The target is the maltose acetyltransferase domain-containing protein of Levilactobacillus brevis.

Target sequence: MAQTEYDKMMAENLYDVNDRQLVDDRSHARDLYETLNQTSFHDKEKLQQLIKQLFGTVGTGSEVRPRFICDYGYNIHVGNNFFANFDCILLPRFKIEVQHLLY

Starting minibinder sequence: RRRLFRRGRYENQIHVTEVDGMPEVKLKVTRYDDDDDDPPEVLDKNDPDVEVEATPNHVRIRIYA

This is the structural model for those sequences.
Amino acid sequence: MAQTEYDKMMAENLYDVNDRQLVDDRSHARDLYETLNQTSFHDKEKLQQLIKQLFGTVGTGSEVRPRFICDYGYNIHVGNNFFANFDCILLPRFKIEVQHLLY
Amino acid sequence: RRRLFRRGRYENQIHVTEVDGMPEVKLKVTRYDDDDDDPPEVLDKNDPDVEVEATPNHVRIRIYA
Repeated sequence: MAQTEYDKMMAENLYDVNDRQLVDDRSHARDLYETLNQTSFHDKEKLQQLIKQLFGTVGTGSEVRPRFICDYGYNIHVGNNFFANFDCILLPRFKIEVQHLLY
Repeated sequence: RRRLFRRGRYENQIHVTEVDGMPEVKLKVTRYDDDDDDPPEVLDKNDPDVEVEATPNHVRIRIYA
């Protein structure tokens, strides 16, 4: 079986960014963050629901203030009680983990 | 008694981009302290309370209270 472009992307290999599945993945994330970016910052519950759909994981109490942009939402993993202020940009194709840790 | 005693007293601005297959991380962490006349602390990736590990396939950012 041939290696998928997603498999190549997650490995350190050359890959076709215009592959249909990868384009669809970015379109899915874009639909969600465009909705988030049109949501009032007063609507905390809707913003929370949107990041739960957008990110691969998101811990309790974490918030994202519009505007936010990413390529592959499923590669983003955020822990508990993390606050992302406006204009966060998380573009890379690989796994991104962000955690706020207590001693 | 710890200095931080409220949720959401950290604000983060994070840019992760890719140049030539390597991640580039720019971040600003603002740490607020209630009932303190001091201005908030601003941390970057060089601060000992901020850990950034970046490899071609993974970026990990940890912020310690």

All structures and binding effects described here are computed rather than measured.

## Candidate 1: N12Y

N12Y leaves predicted binding essentially unchanged. Binder Asn12 lies in the first strand, packing against target Phe82 and pairing its backbone with Phe83 and Asn85. Tyrosine preserves these contacts and reaches target Val98, but gives up a side-chain hydrogen bond to the Phe83 backbone. Gain and loss may cancel, and the starting design remains the baseline.

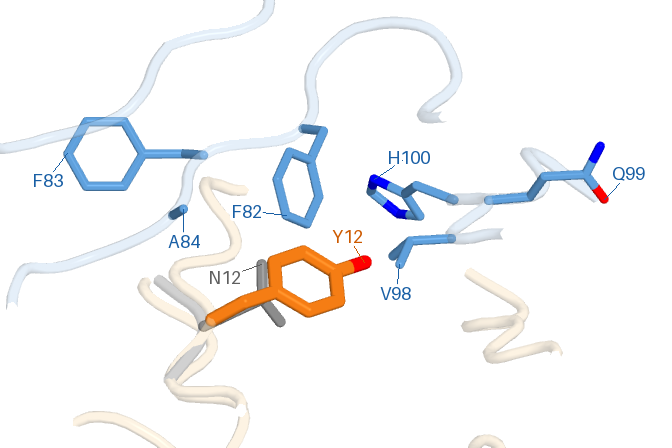
Binder mutation N12Y near target Phe82, Phe83 and Val98, with the old side chain gray, the new one orange and target residues blue. The close-ups each come from a single predicted structure, whose polar contacts are dashed; the discussion ignores those that don't recur across predictions.

## Candidate 2: Y10F/H58G

Y10F/H58G is computed to be neutral and is not retained. Binder loop residue 10 still rests on target His100. In the fifth strand, glycine loses the histidine's hydrogen bond to target Glu97 and only grazes Lys95. A new backbone bond between binder Asn57 and target Lys95 may compensate.

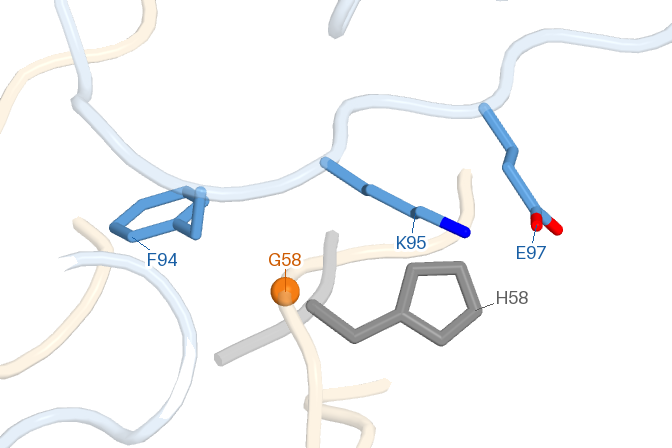
H58G beside target Phe94, Lys95 and Glu97.

## Candidate 3: R7E

With R7E, predicted binding is about the same, so the baseline stands. Binder Arg7 lies against target Asn81, whereas glutamate finds no stable partner. Tolerance of a charge reversal suggests that this loop position contributes little.

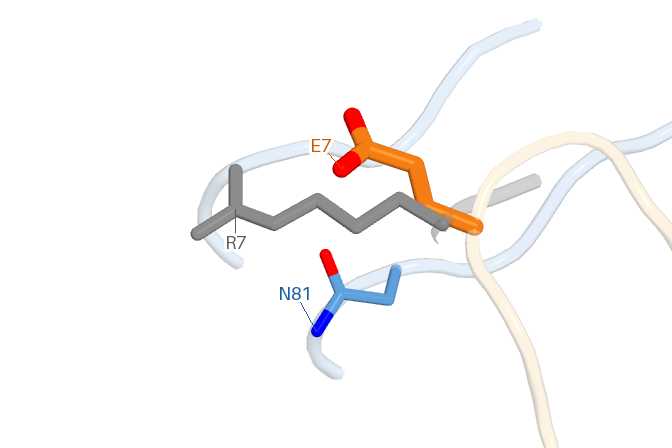
R7E near target Asn81.

## Candidate 4: Y10F

Y10F alone makes no appreciable difference to predicted binding and is set aside. Either aromatic ring packs against target His100, so the binder's hydroxyl appears dispensable.

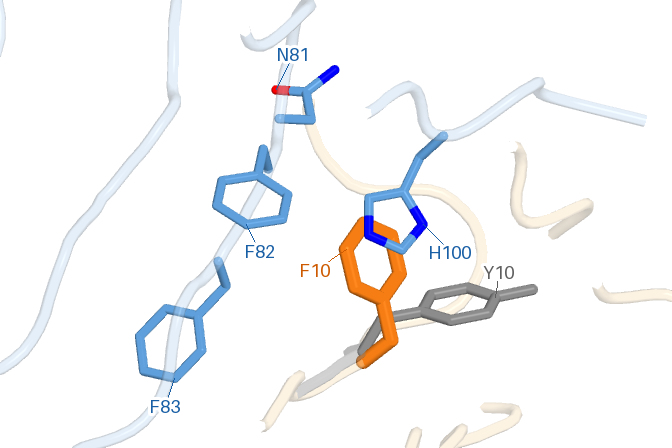
Y10F with target His100, Asn81, Phe82 and Phe83.

## Candidate 5: H15V/R60Q

H15V/R60Q is neither a better nor a poorer predicted binder, and the baseline is unchanged. In the first strand, valine keeps the histidine's contact with target Ile89 but loses Cys88 and a hydrogen bond to the Asp87 backbone. In the fifth, neutral glutamine forfeits the arginine's salt bridge to target Glu97. These side-chain interactions seem secondary.

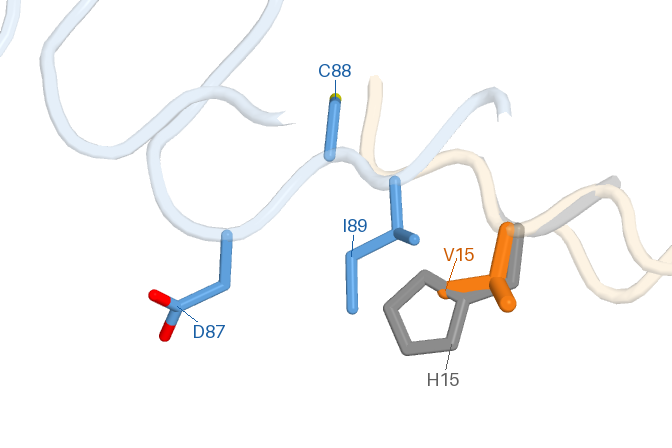
H15V alongside target Asp87, Cys88 and Ile89.

## Candidate 6: R7G/A65N

Predicted binding holds level with R7G/A65N, which is not adopted. Glycine removes the loop's contact with target Asn81. At the binder's C-terminus, asparagine does only what alanine did, bonding to target Leu101 through the backbone and touching Leu102.

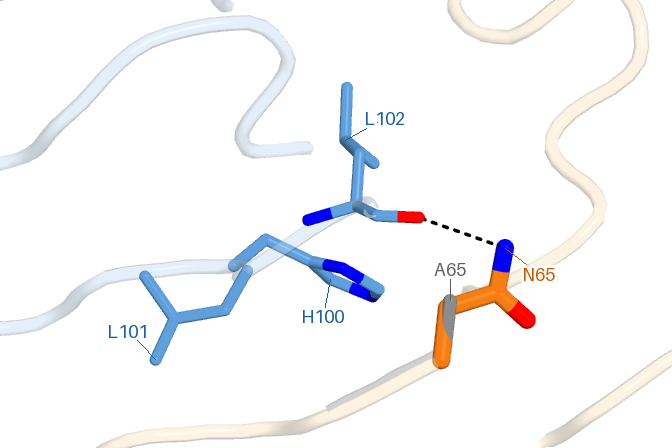
A65N beside target His100, Leu101 and Leu102.

## Candidate 7: V16I

V16I is computed to have little effect, and valine stays. Binder residue 16 pairs with the backbone of target Ile89 and Leu91, its side chain meeting Leu90, Pro92, Phe94 and Ile96. Isoleucine keeps all but Pro92, suggesting that this hydrophobic patch accepts an extra carbon without rewarding it.

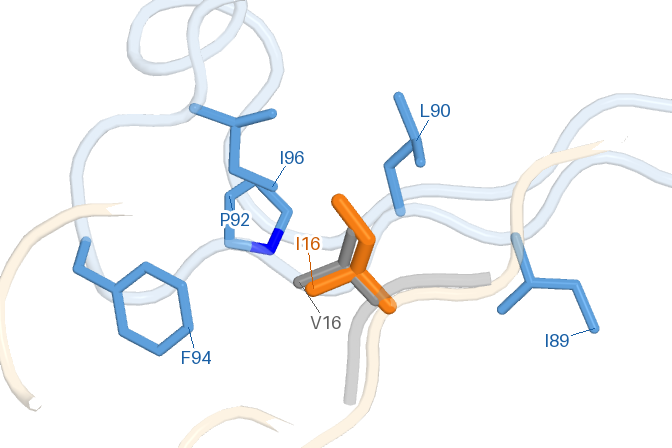
V16I among target Ile89, Leu90, Pro92, Phe94 and Ile96.

## Candidate 8: Y64F/A65Q

Y64F/A65Q is a better predicted binder and becomes the baseline. Binder Phe64 lies against target Leu101 and Tyr103, as tyrosine did. Gln65 retains alanine's contacts and adds packing and a hydrogen bond with target His100, which the shorter asparagine did not reach. That reach is a plausible explanation, although neither mutation is tested alone.

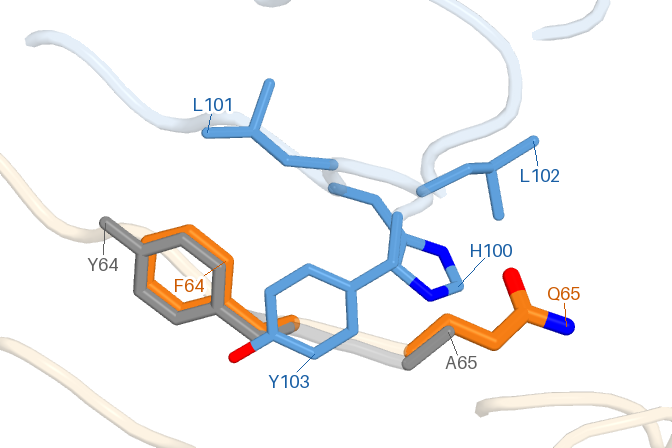
Y64F/A65Q with target His100, Leu101, Leu102 and Tyr103.

## Candidate 9: N12L/Q65A

Predicted binding is weaker with N12L/Q65A, and the baseline is kept. Leucine still packs on target Phe82, but its side chain cannot hydrogen-bond to the Phe83 backbone. Alanine at binder position 65 loses contact with target His100 and Leu102. Either loss could be responsible.

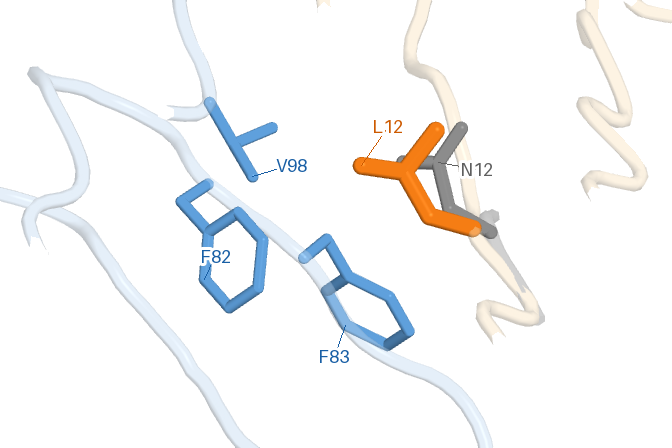
N12L near target Phe82, Phe83 and Val98.

## Candidate 10: E18Y

E18Y is computed to be favorable and is carried forward. Binder Glu18, in the first strand, forms a salt bridge with target Arg93; tyrosine packs against that arginine instead. An aromatic face can complement a guanidinium group, and it may do so better here than an opposite charge.

The surroundings also shift. Binder Thr17 meets target Leu91 and binder Asn12 gains a hydrogen bond to target His100, while binder Val16 and Pro23 lose contact with target Phe94.

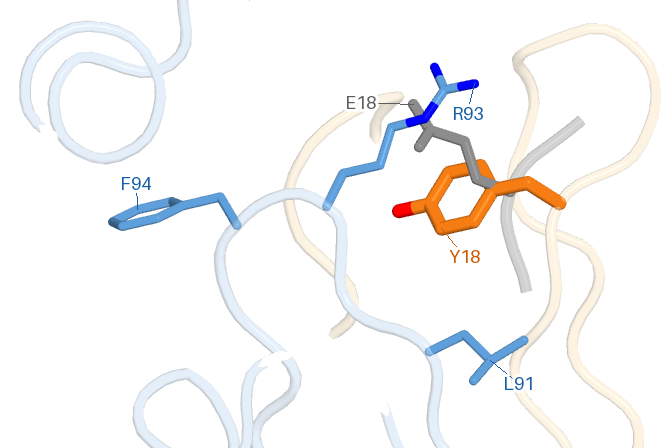
E18Y beside target Leu91, Arg93 and Phe94.

## Candidate 11: R7Y/I61L

R7Y/I61L is a much poorer predicted binder and is discarded. Binder residue 7 has no lasting target contact before or after. In the fifth strand, Leu61 reproduces isoleucine's backbone pairing with target Glu97 and Gln99 and its packing on Val98, so the contacts do not explain the decline. Earlier tolerance at position 7 casts suspicion on leucine, which lacks the β-branching that favors strands, but the mutations are not separated.

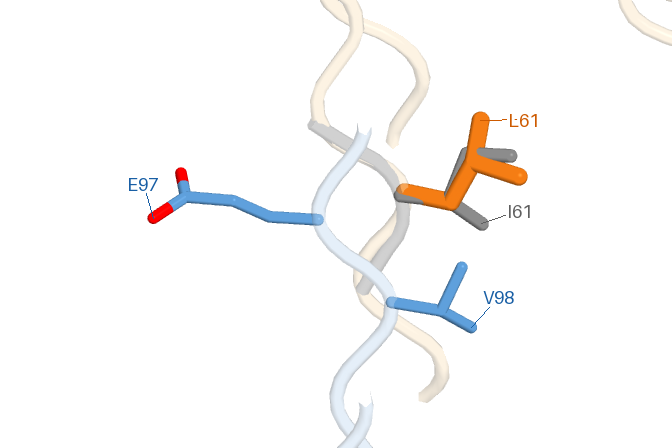
I61L next to target Glu97 and Val98.

## Candidate 12: N12Y

On the current baseline, N12Y makes predicted binding far weaker, and asparagine is retained. Tyrosine again reaches target Val98, but now sacrifices a hydrogen bond to His100 as well as that to the Phe83 backbone. Binder Ile14 also loses target Val98, and binder Asp49 loses target Tyr103. The ring may be harder to accommodate in the altered interface: a mutation that is neutral in one background need not remain so in another.

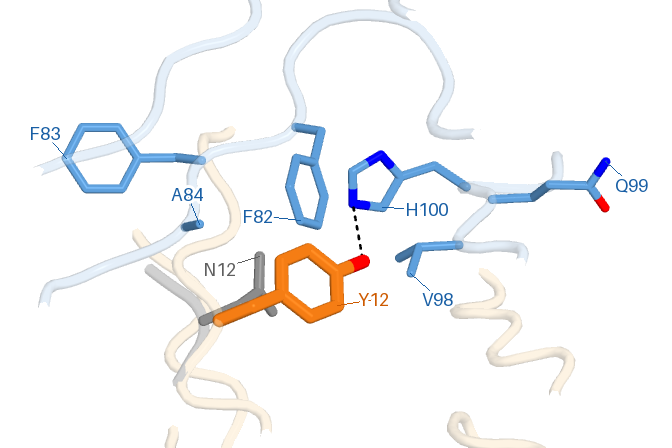
N12Y with target Phe82, Phe83, Val98 and His100.

## Candidate 13: E11R/I61V

E11R/I61V is computed to be strongly unfavorable and is dropped. In the baseline, binder Glu11 packs on target Phe83 and hydrogen-bonds to Asn85, while binder Ile61 contacts target Val98. The mutations reverse a charge in the first strand and shorten a hydrophobic side chain in the fifth. No reliable bound structure emerges, so the new contacts and the cause remain unknown.

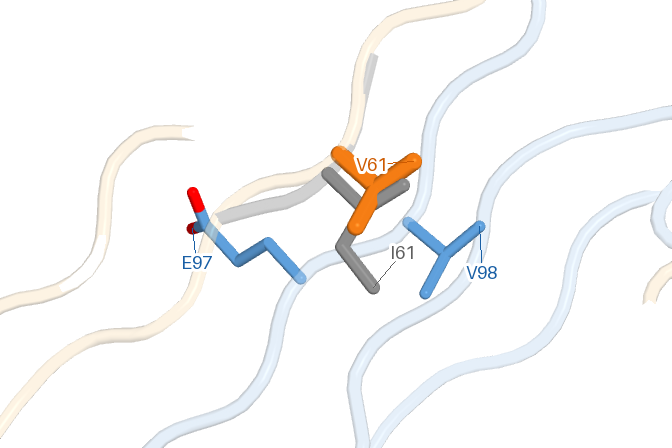
I61V near target Glu97 and Val98.

## Candidate 14: N12G/H58F

Predicted binding is much weaker for N12G/H58F, leaving the baseline in place. Glycine removes the side chain that engages target Phe82, Phe83 and His100, and its flexibility may loosen the binder's first strand. Phenylalanine cannot make the histidine's hydrogen bond to target Glu97, though that loss was tolerated earlier. The binder's placement is too uncertain to confirm either effect.

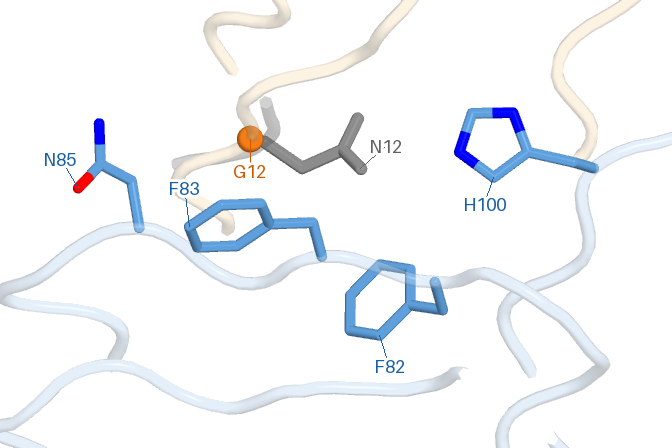
N12G, laid onto the baseline's pose, with target Phe82, Phe83, Asn85 and His100.

## Candidate 15: Y10P/Q13N

Y10P/Q13N gives stronger predicted binding and is the new baseline. Binder Pro10 keeps tyrosine's contact with target His100. Asn13 preserves glutamine's hydrogen bond to the target Phe86 backbone and adds packing and a hydrogen bond with Asn85. Nearby, binder Arg9 gains a salt bridge to target Glu63 and packs on Phe83.

These gains accompany the loss of hydrogen bonds from binder Glu11 to target Asn85 and from binder Asn12 to target His100, so neither appears essential. Proline may stiffen the loop and the shorter amide may fit better, but their contributions cannot be separated.

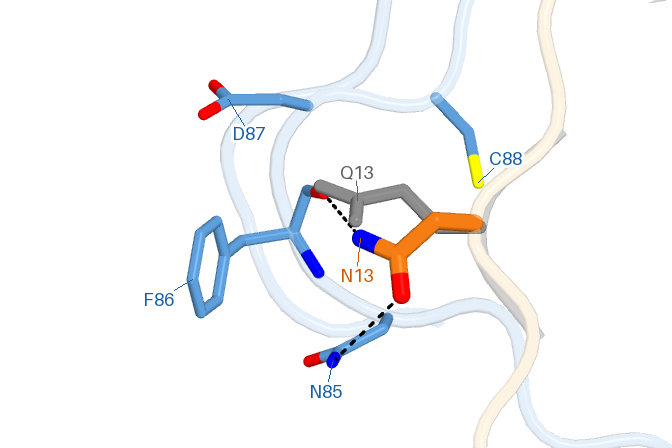
Q13N with target Asn85, Phe86, Asp87 and Cys88.

## Candidate 16: Y18H

Y18H is computed to be markedly unfavorable, so tyrosine remains. Histidine still packs on target Arg93 and additionally touches Pro92 and Phe94, but binder Asn57 loses hydrogen bonds to the backbone of target Glu12 and Lys95. The smaller, more polar ring may partner arginine less well and shift the binder, although local contacts alone do not explain so large a decline.

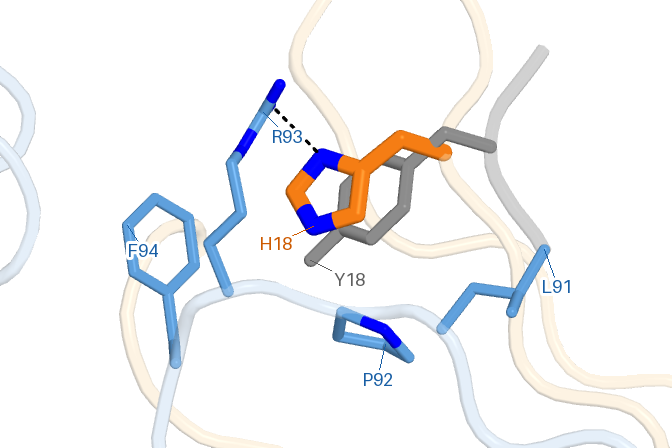
Y18H beside target Leu91, Pro92, Arg93 and Phe94.

## What the predictions favor

The best design is candidate 15, carrying Y10P/Q13N/E18Y/Y64F/A65Q. It is a far better predicted binder than the starting design, and its interface is modelled with confidence.

Final sequence: RRRLFRRGRPENNIHVTYVDGMPEVKLKVTRYDDDDDDPPEVLDKNDPDVEVEATPNHVRIRIFQ

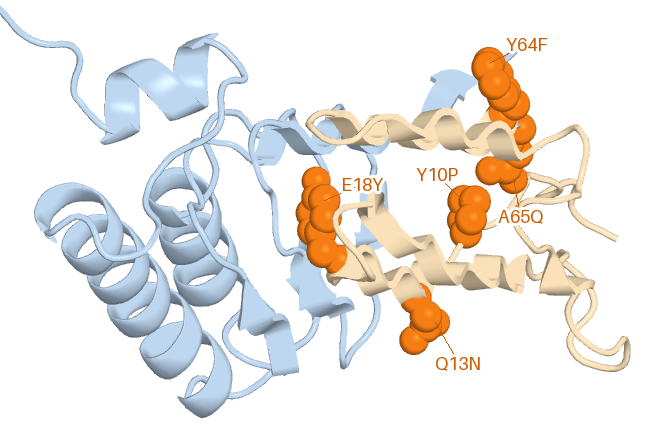
The final complex, with the target pale blue, the binder pale orange and side chains that differ from the start as orange spheres.

The predictions favor a binder that pairs backbone to backbone with this target along two strands. Binder residues 12, 14 and 16 engage target Phe83, Asn85, Ile89 and Leu91, while residues 57 to 65 run along target Lys95 to Tyr103. Branched hydrophobic side chains suit binder positions 14, 16 and 61, facing target Phe82, Leu90, Ile96 and Val98.

Around this core, the preferred binder residues are asparagine at 12, bonding to the target Phe83 backbone, and tyrosine at 18, against target Arg93. Pro10 with Asn13, and Phe64 with Gln65, are supported as pairs, their amides reaching target Asn85 and His100, respectively. Positions 7, 15, 58 and 60 tolerate some change, at least in the starting background.

Histidine at binder position 18 and, in the improved background, tyrosine at 12 are best avoided. Other replacements of Asn12, and those of Glu11 or Ile61, warrant caution, although they weaken predicted binding only in double mutants, where the cause is unresolved.